We start with a 63-residue minibinder that lays two of its strands and a C-terminal loop against a DUF6314 family protein from Lautropia mirabilis.

Target: MFTLGPAGHSHNRTVHHILFPLMTRITQLEFRAESGPGSRMEWNYRGSGHVQVTVDGPDVFFQEAFTLDNGLPCQDRKCWHFGAEGIIFRHFREQRFQDILLLVPDAGGFAPVSPQENAIPPNGIHLVAQTPYSCPPDRYDGSLSSLHDGTLELRLRITGTRKDEDIRYRYRADPG

Starting binder: MLRLRITGVDEDNRPIADVEADDGFRVEVTPNAIVVYDGDEDLVPARRNDDGTWSLEPFARRR

Predicted complex (target, then binder):
């Protein structure tokens, strides 16, 4: 562990060095949820709004306030913990933050080259869940990617016997 | 099969839901939550926060 090769340490430090300040500048979000054919619930929504970011050591907190296109005012709270093994995505529910995914560089190598490389620039960030979160019968998978326009996208895939959900949060800094 | 679609809000910011459900599903829209009873589990896909906004968790199970 402490004697990982220089490439491993350099890659992790480079990802954190880019991603941490990018997250602190985020002010806007777009929300989209789409159900697939395996879902028993048509959970199809879109919305947009704002993010307030606070920082506490290795933790970046997103306080999200957005409105769905149907007018429903919503809020959510997320935490990104920048740790030695990767970034732990945490979601506030049941009055506490819960660890949902450990996001790490793609296991296929150091490069951001992935099946979705058309959406990810050559020097972009693409982190994937190391292990899907299991909440039987459901399974949560996800990724965190920087897109061509500087947008940071969190994608969550929820699958199960009654669920087939694709949830995307797109985060941006103010232009200017 | 259950189709639950929030189509808008009323003047108290409560969701207006359009529901199509087969037998064995029930949907309850209250001032503070949308609850889905599907026979195997109870879900709370929407819950009202203290400030009148809503938290959306389509996979959230009832505590």
């Amino acid at each position: 562990m402490f004697t990982l090769g220089p490439a491993g340490h350099s890659h992790n430090r480079t990802v954190h060095h880019i991603l941490f300040p990018l997250m602190t500048r985020i002010t806007q979000l777009e929300f989209r949820a789409e159900s697939g054919p395996g879902s028993r619930m048509e959970w199809n929504y879109r919305g947009s709004g704002h993010v307030q970011v606070t920082v506490d050591g290795p933790d970046v907190f997103f306080q999200e306030a957005f409105t769905l296109d149907n007018g429903l005012p919503c809020q959510d709270r997320k935490c990104w913990h920048f740790g030695a093994e990767g970034i732990i995505f945490r979601h506030f529910r049941e009055q506490r933050f819960q660890d949902i995914l450990l996001l790490v560089p793609d296991a296929g190598g150091f490069a951001p080259v992935s099946p979705q490389e058309n959406a990810i620039p050559p020097n972009g960030i693409h982190l994937v869940a190391q292990t899907p979160y299991s909440c039987p019968p459901d399974r949560y998978d996800g990724s965190l990617s920087s897109l061509h326009d500087g947008t940071l996208e969190l994608r969550l895939r929820i699958t199960g016997t009654r669920k087939d959900e694709d949830i995307r949060y797109r985060y941006r800094a103010d232009p200017g | 099969m259950l189709r639950l679609r929030i189509t808008g809000v009323d003047e108290d910011n409560r969701p207006i839901a359009d529901v199509e459900a087969d037998d064995g599903f029930r949907v309850e829209v209250t001032p503070n939550a949308i609850v889905v009873y599907d026979g195997d589990e109870d879900l709370v896909p929407a819950r009202r926060n203290d400030d009148g906004t809503w938290s959306l968790e389509p996979f959230a199970r009832r505590r």

All structures and binding outcomes here are computed, not measured. The binder's first strand runs past target Glu42, Tyr45 and Leu72, while its seventh pairs through the backbone with target Pro73 and Gln75. The loop that follows reaches target Trp43, Ile158 and Lys163. Each round alters the incumbent, the best design so far.

The Glu57Pro variant is a weaker predicted binder than the starting design. The loop glutamate rests against target His91 and Arg93, and with proline there is no reliable pose. Lost charge or a constrained backbone could be responsible.

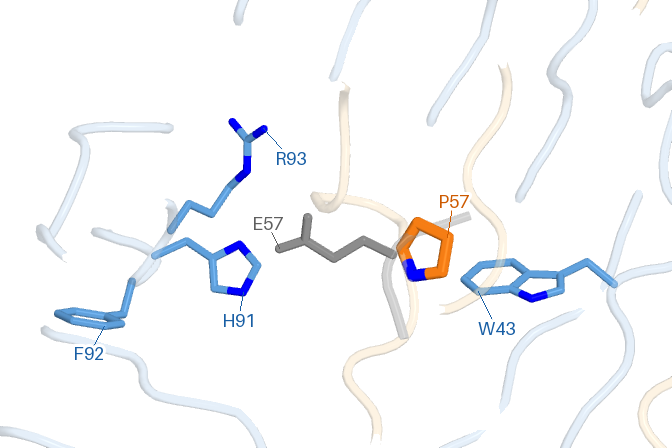
Glu57Pro beside target His91 and Arg93, with the old side chain gray, the new one orange and target residues blue. Dashes in these pictures mark polar contacts in a single prediction; the description keeps to bonds found in a majority of the models.

Arg63Lys looks like a wash in the model. Either side chain at the binder's C-terminus only grazes target Glu94, and the charge is unchanged.

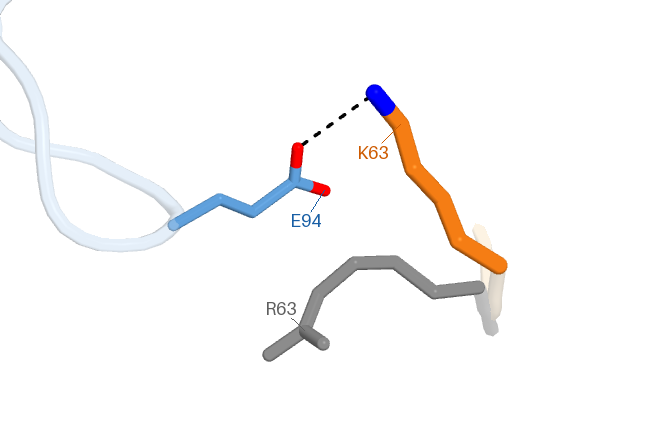
Arg63Lys beside target Glu94.

Pro45Val/Pro58Val pushes predicted binding downward. Both loop prolines lie against target Trp43, with binder Pro45 also meeting target Met41, and the variant cannot be placed with confidence. The rings may hold these loops in shape, though I cannot separate the two swaps.

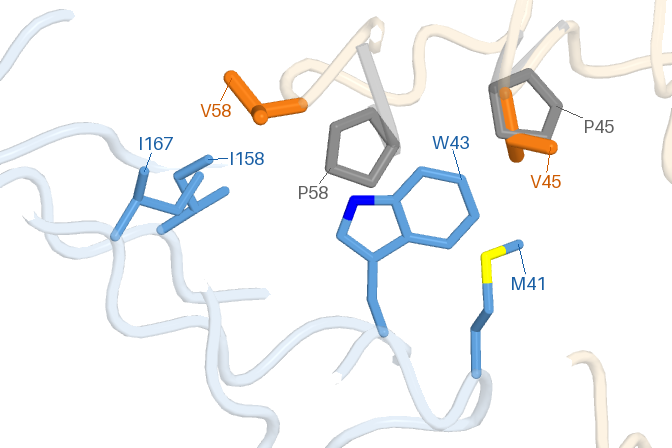
Pro45Val/Pro58Val laid onto the earlier pose, with target Met41, Trp43, Ile158 and Ile167.

On this prediction, Leu56Lys would make binding far weaker. The seventh-strand leucine nestles among target Trp43, Leu68 and Cys74, and the lysine version finds no convincing fit. Burying a charge in that greasy patch is probably too costly.

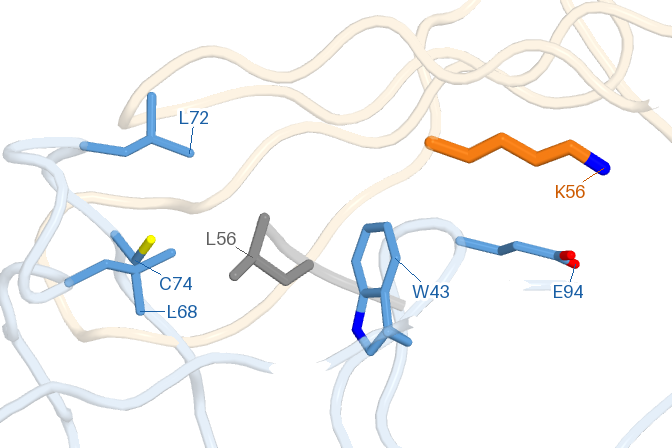
Leu56Lys laid onto the earlier pose, with target Trp43, Leu68 and Cys74.

The Val9His/Glu57Gln variant is predicted to bind more weakly than the incumbent. First-strand Val9 covers target Gly71 and Leu72, while binder Glu57 lies by target His91 and Arg93. The pose becomes uncertain, and either added bulk or lost charge might explain it.

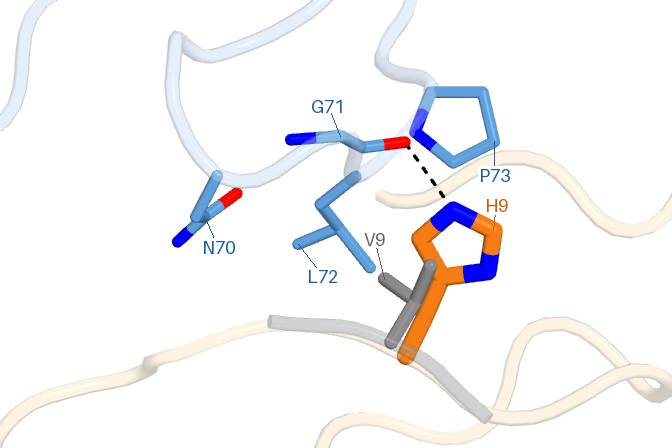
Val9His near target Gly71 and Leu72.

Honestly, Gly8Asp looks like a step backward in the model. This first-strand glycine hardly meets target Asn70, and the variant has no dependable pose, so the contacts offer little explanation.

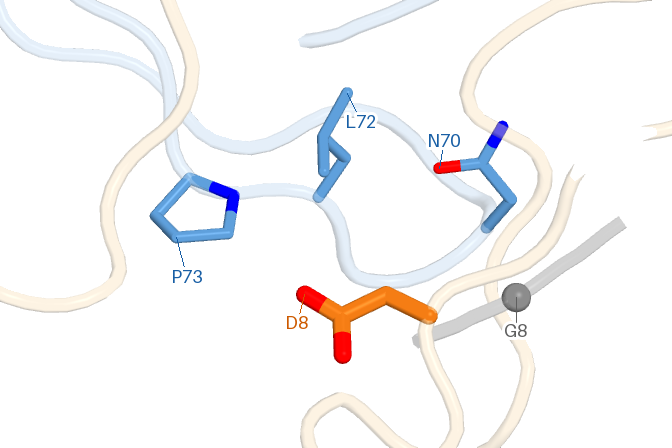
Gly8Asp laid onto the earlier pose, with target Asn70, Leu72 and Pro73.

Thr53Ala/Arg63Asn lowers computed binding. Seventh-strand Thr53 lies along target Pro73, Cys74 and Gln75, hydrogen-bonding to the glutamine, whereas binder Arg63 only brushes target Glu94. The variant docks uncertainly. I suspect the threonine, but its swap is not tested alone.

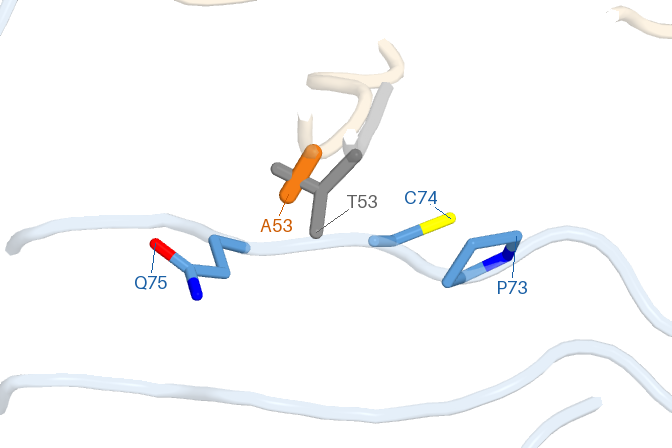
Thr53Ala against target Pro73, Cys74 and Gln75.

On this prediction, Phe59Trp would make binding far stronger, and it becomes the incumbent. The loop phenylalanine touches target Ile158 and Lys163, with a backbone hydrogen bond to the latter. Tryptophan spreads across target Arg40, Met41, Arg162, Lys163 and Glu165, and hydrogen-bonds to Glu165. Its larger ring and NH donor seem well suited to this partly polar pocket. Elsewhere, binder Asp23 gains a salt bridge to target Arg40 and binder Pro58 reaches target Ile167, while binder Asp40 and Arg61 lose salt bridges.

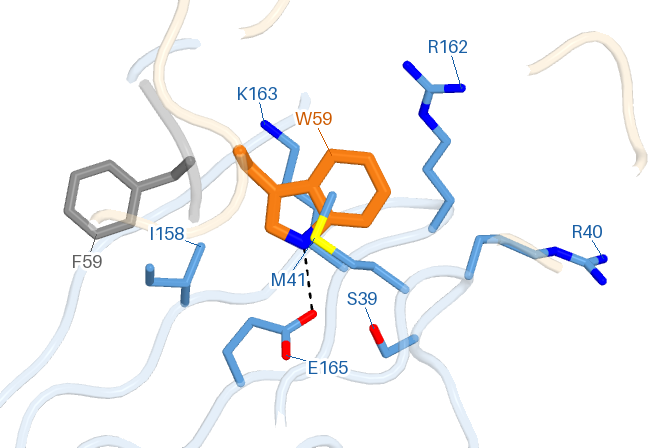
Phe59Trp among target Arg40, Met41, Ile158, Arg162, Lys163 and Glu165.

The Leu2Phe variant is about level with the new incumbent in predicted binding. Near the N-terminus, phenylalanine keeps leucine's contact with target Met41 but gives up backbone hydrogen bonds to target Arg40 and Glu42, at no evident net cost.

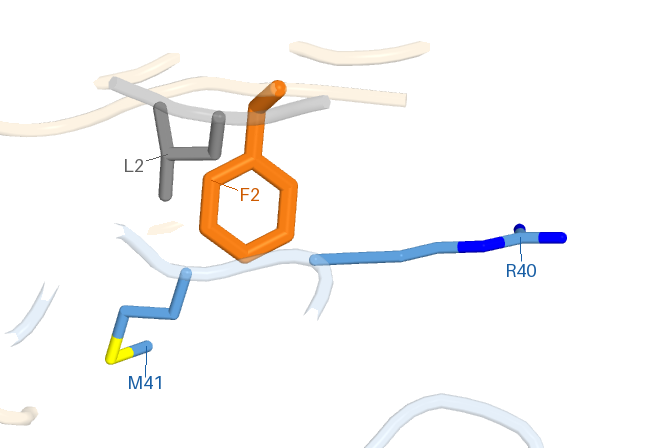
Leu2Phe beside target Arg40 and Met41.

Val9Thr looks like a setback in the prediction. Threonine keeps target Leu72 but loses Gly71, and binder Asp23 loses its salt bridge. Binder Ile6 and Leu56 also come to touch target Leu72, apparently without compensating. The new hydroxyl may lack a partner in this pose.

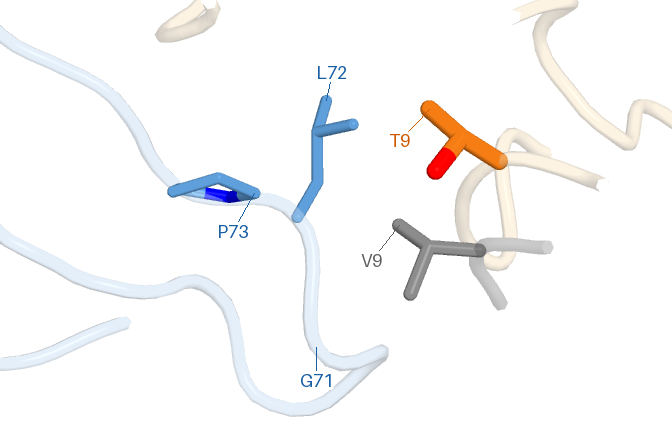
Val9Thr near target Gly71, Leu72 and Pro73.

Basically, Arg5Gly/Asp23Tyr sends predicted binding sharply downward. First-strand Arg5 and loop Asp23 form salt bridges with target Glu42 and Arg40, respectively. Glycine scarcely reaches the target, and tyrosine makes no consistent contact. Lost charge pairing and a floppier strand could both contribute.

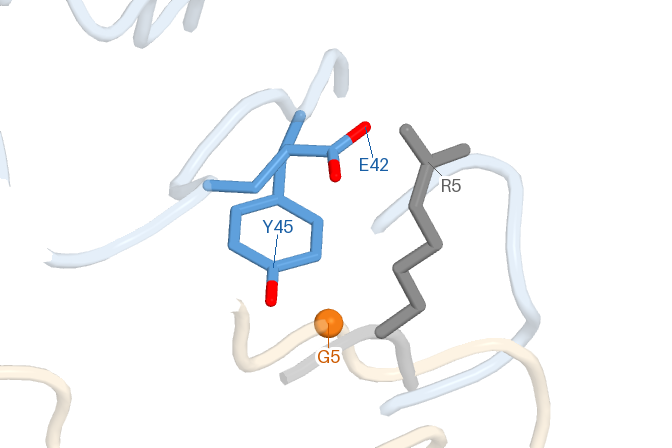
Arg5Gly beside target Glu42 and Tyr45.

As modelled, Arg5Lys/Ser55Pro would make binding far weaker. Binder Arg5 pairs with target Glu42, seventh-strand Ser55 skims target Gln75, and the variant has no trustworthy placement. Lysine keeps the charge, so I suspect proline disrupts the strand, though nothing isolates it.

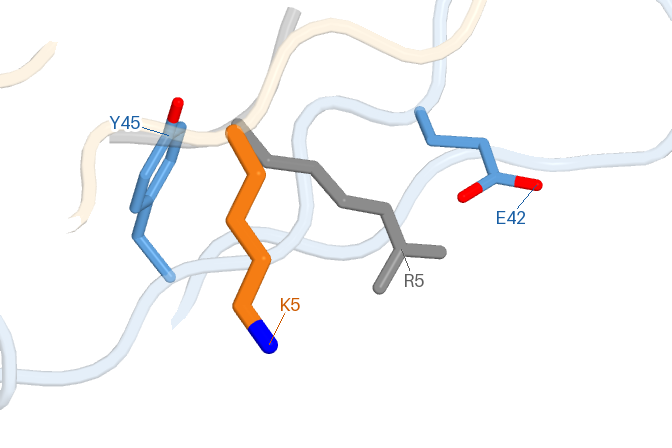
Arg5Lys beside target Glu42 and Tyr45.

The Met1Glu/Val9Trp variant is a much weaker predicted binder. The terminal methionine leans on target Arg40 and Met41, and the valine on target Gly71 and Leu72. With both replaced, no clear pose emerges, perhaps because glutamate packs poorly or tryptophan is too large.

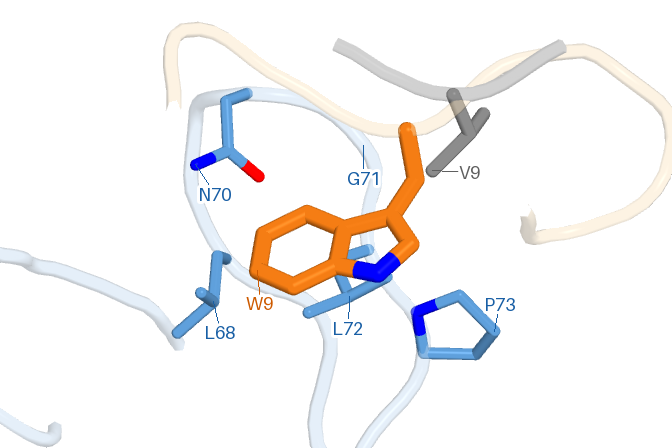
Val9Trp laid onto the earlier pose, with target Gly71, Leu72 and Pro73.

Arg61Gln looks like a draw in the model. The loop arginine only grazes target Cys135 and glutamine holds no lasting contact, so there seems little to lose.

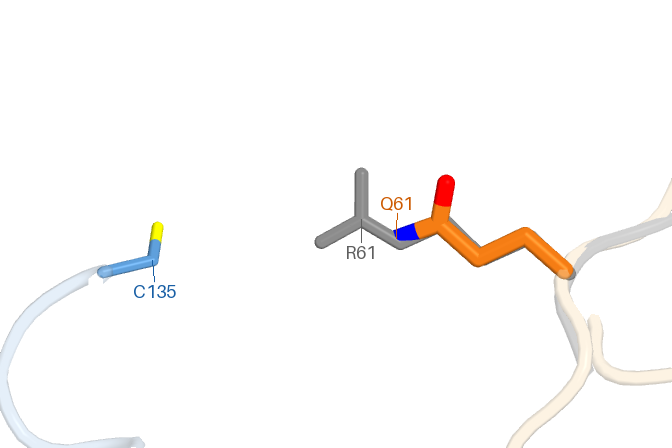
Arg61Gln near target Cys135.

Glu57Asp pushes expected binding down. Both acids form a salt bridge with target Arg93, although binder Asp23 loses its own bridge in the variant. Charge alone is evidently insufficient here, and glutamate's extra reach may let the binder sit better.

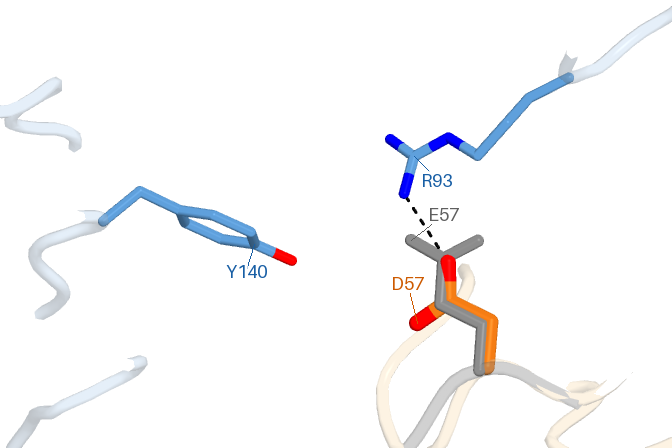
Glu57Asp with target Arg93 and Tyr140.

On this prediction, Leu43Tyr/Ser55Gln would make binding stronger, and both swaps join the incumbent. In the fifth strand, leucine hardly reaches target Met41, whereas tyrosine lies against target Lys163 and hydrogen-bonds to it. Glutamine trades serine's glancing contact with target Gln75 for hydrogen bonds to target Asp76, His91 and the Phe92 backbone. Binder Glu57 also gains a hydrogen bond to target His91, while the binder's N-terminus sheds some contacts. Longer polar side chains plausibly span gaps at both sites, but I cannot divide the credit.

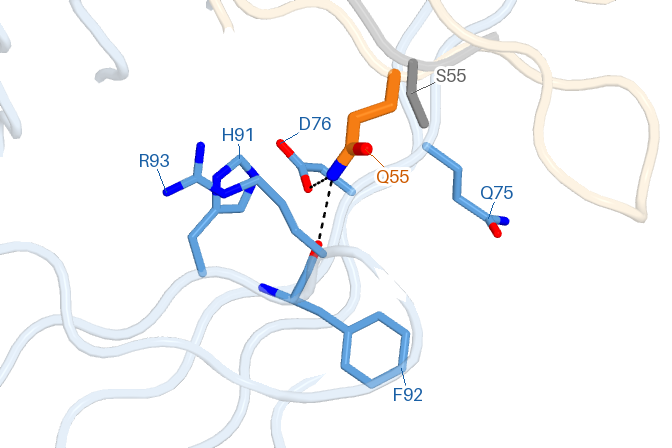
Ser55Gln among target Gln75, Asp76, His91 and Phe92.

The Phe25Leu variant is essentially no different from the incumbent in computed binding. This third-strand position keeps its contact with target Arg40 and loses Arg162, suggesting the ring is dispensable.

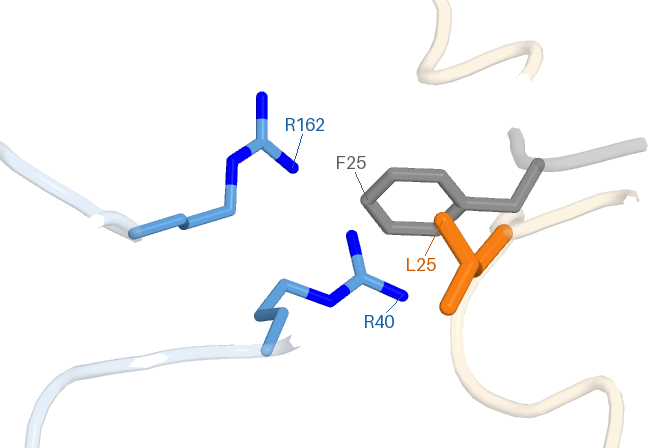
Phe25Leu with target Arg40 and Arg162.

Leu2Gly looks like an improvement in the model and is carried forward. Leucine's packing against target Arg40 gives way to a backbone hydrogen bond. Binder Leu4 now pairs with the backbone of target Arg40 and Glu42, and binder Asp22 gains a salt bridge to that arginine. Glycine's flexibility probably lets the first strand settle closer.

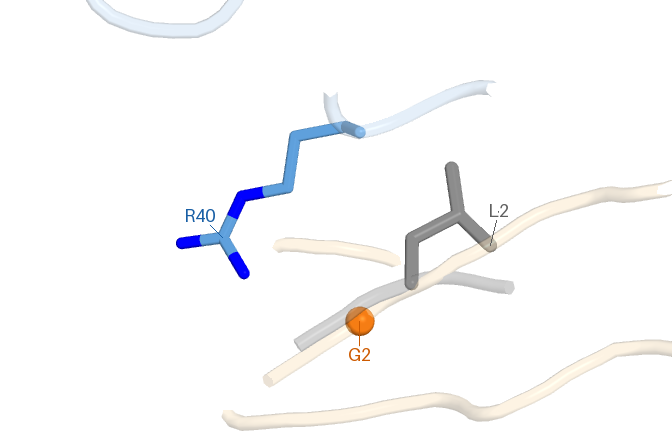
Leu2Gly beside target Arg40.

Val9Thr, tried again on this incumbent, moves predicted binding basically nowhere. This time threonine keeps both target Gly71 and Leu72 and hydrogen-bonds to the backbone of target Asn70 and Leu72. Satisfying the hydroxyl may be why the earlier penalty disappears. Valine stays.

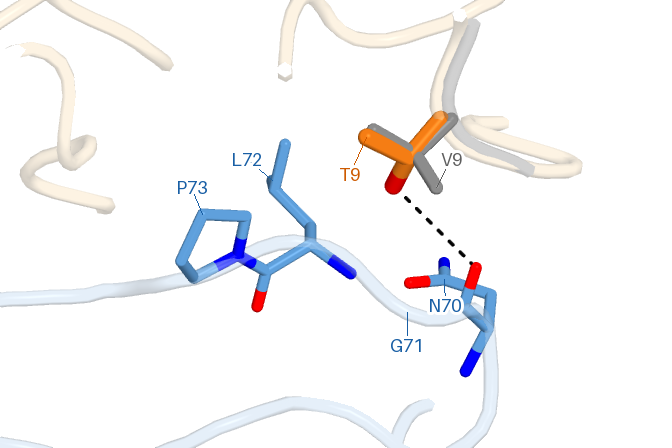
Val9Thr with target Asn70, Gly71 and Leu72.

The best design overall is Leu2Gly/Leu43Tyr/Ser55Gln/Phe59Trp, which has a confidently modelled interface and is predicted to bind far better than the start.

Final binder: MGRLRITGVDEDNRPIADVEADDGFRVEVTPNAIVVYDGDEDYVPARRNDDGTWQLEPWARRR

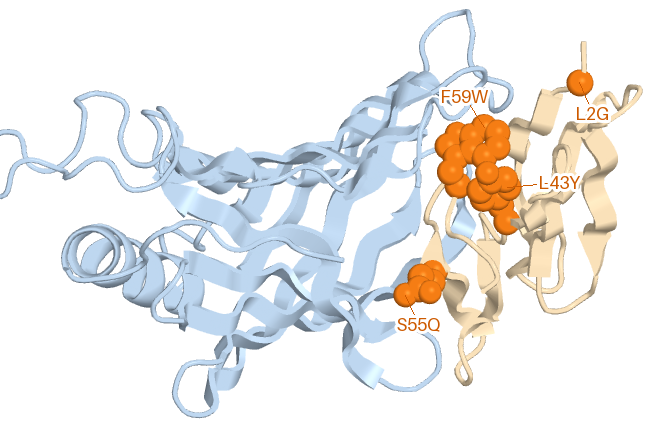
The whole final complex, with the target pale blue, the binder pale orange and side chains that differ from the start as orange spheres.

For this target, the predictions favor a hydrophobic center held between backbone-paired strands. Binder Leu56, Pro45, Pro58 and Ile6 gather around target Trp43, while binder Leu4 and Trp54 pair with the target's backbone and binder Thr53 lies along it. The clearest gain is tryptophan at binder position 59, a broad ring that also hydrogen-bonds to target Glu165. Around that center, the models prefer binder Tyr43 and Gln55, tested only together, for their polar reach, glutamate at 57 facing target Arg93, glycine at 2, and a small branched side chain at 9. Complementary charges line the rim, with binder Arg3 at target Glu42 and binder acids at target Arg40 and Arg162.

Binder positions 25, 61 and 63 tolerate the single swaps tried. The predictions disfavor lysine at 56, aspartate at 8, and proline or a shorter acid at 57. Less directly, from paired swaps, they also argue against bulk at 9, glycine at 5, proline at 55, trimming Thr53, and replacing the loop prolines that sit against target Trp43.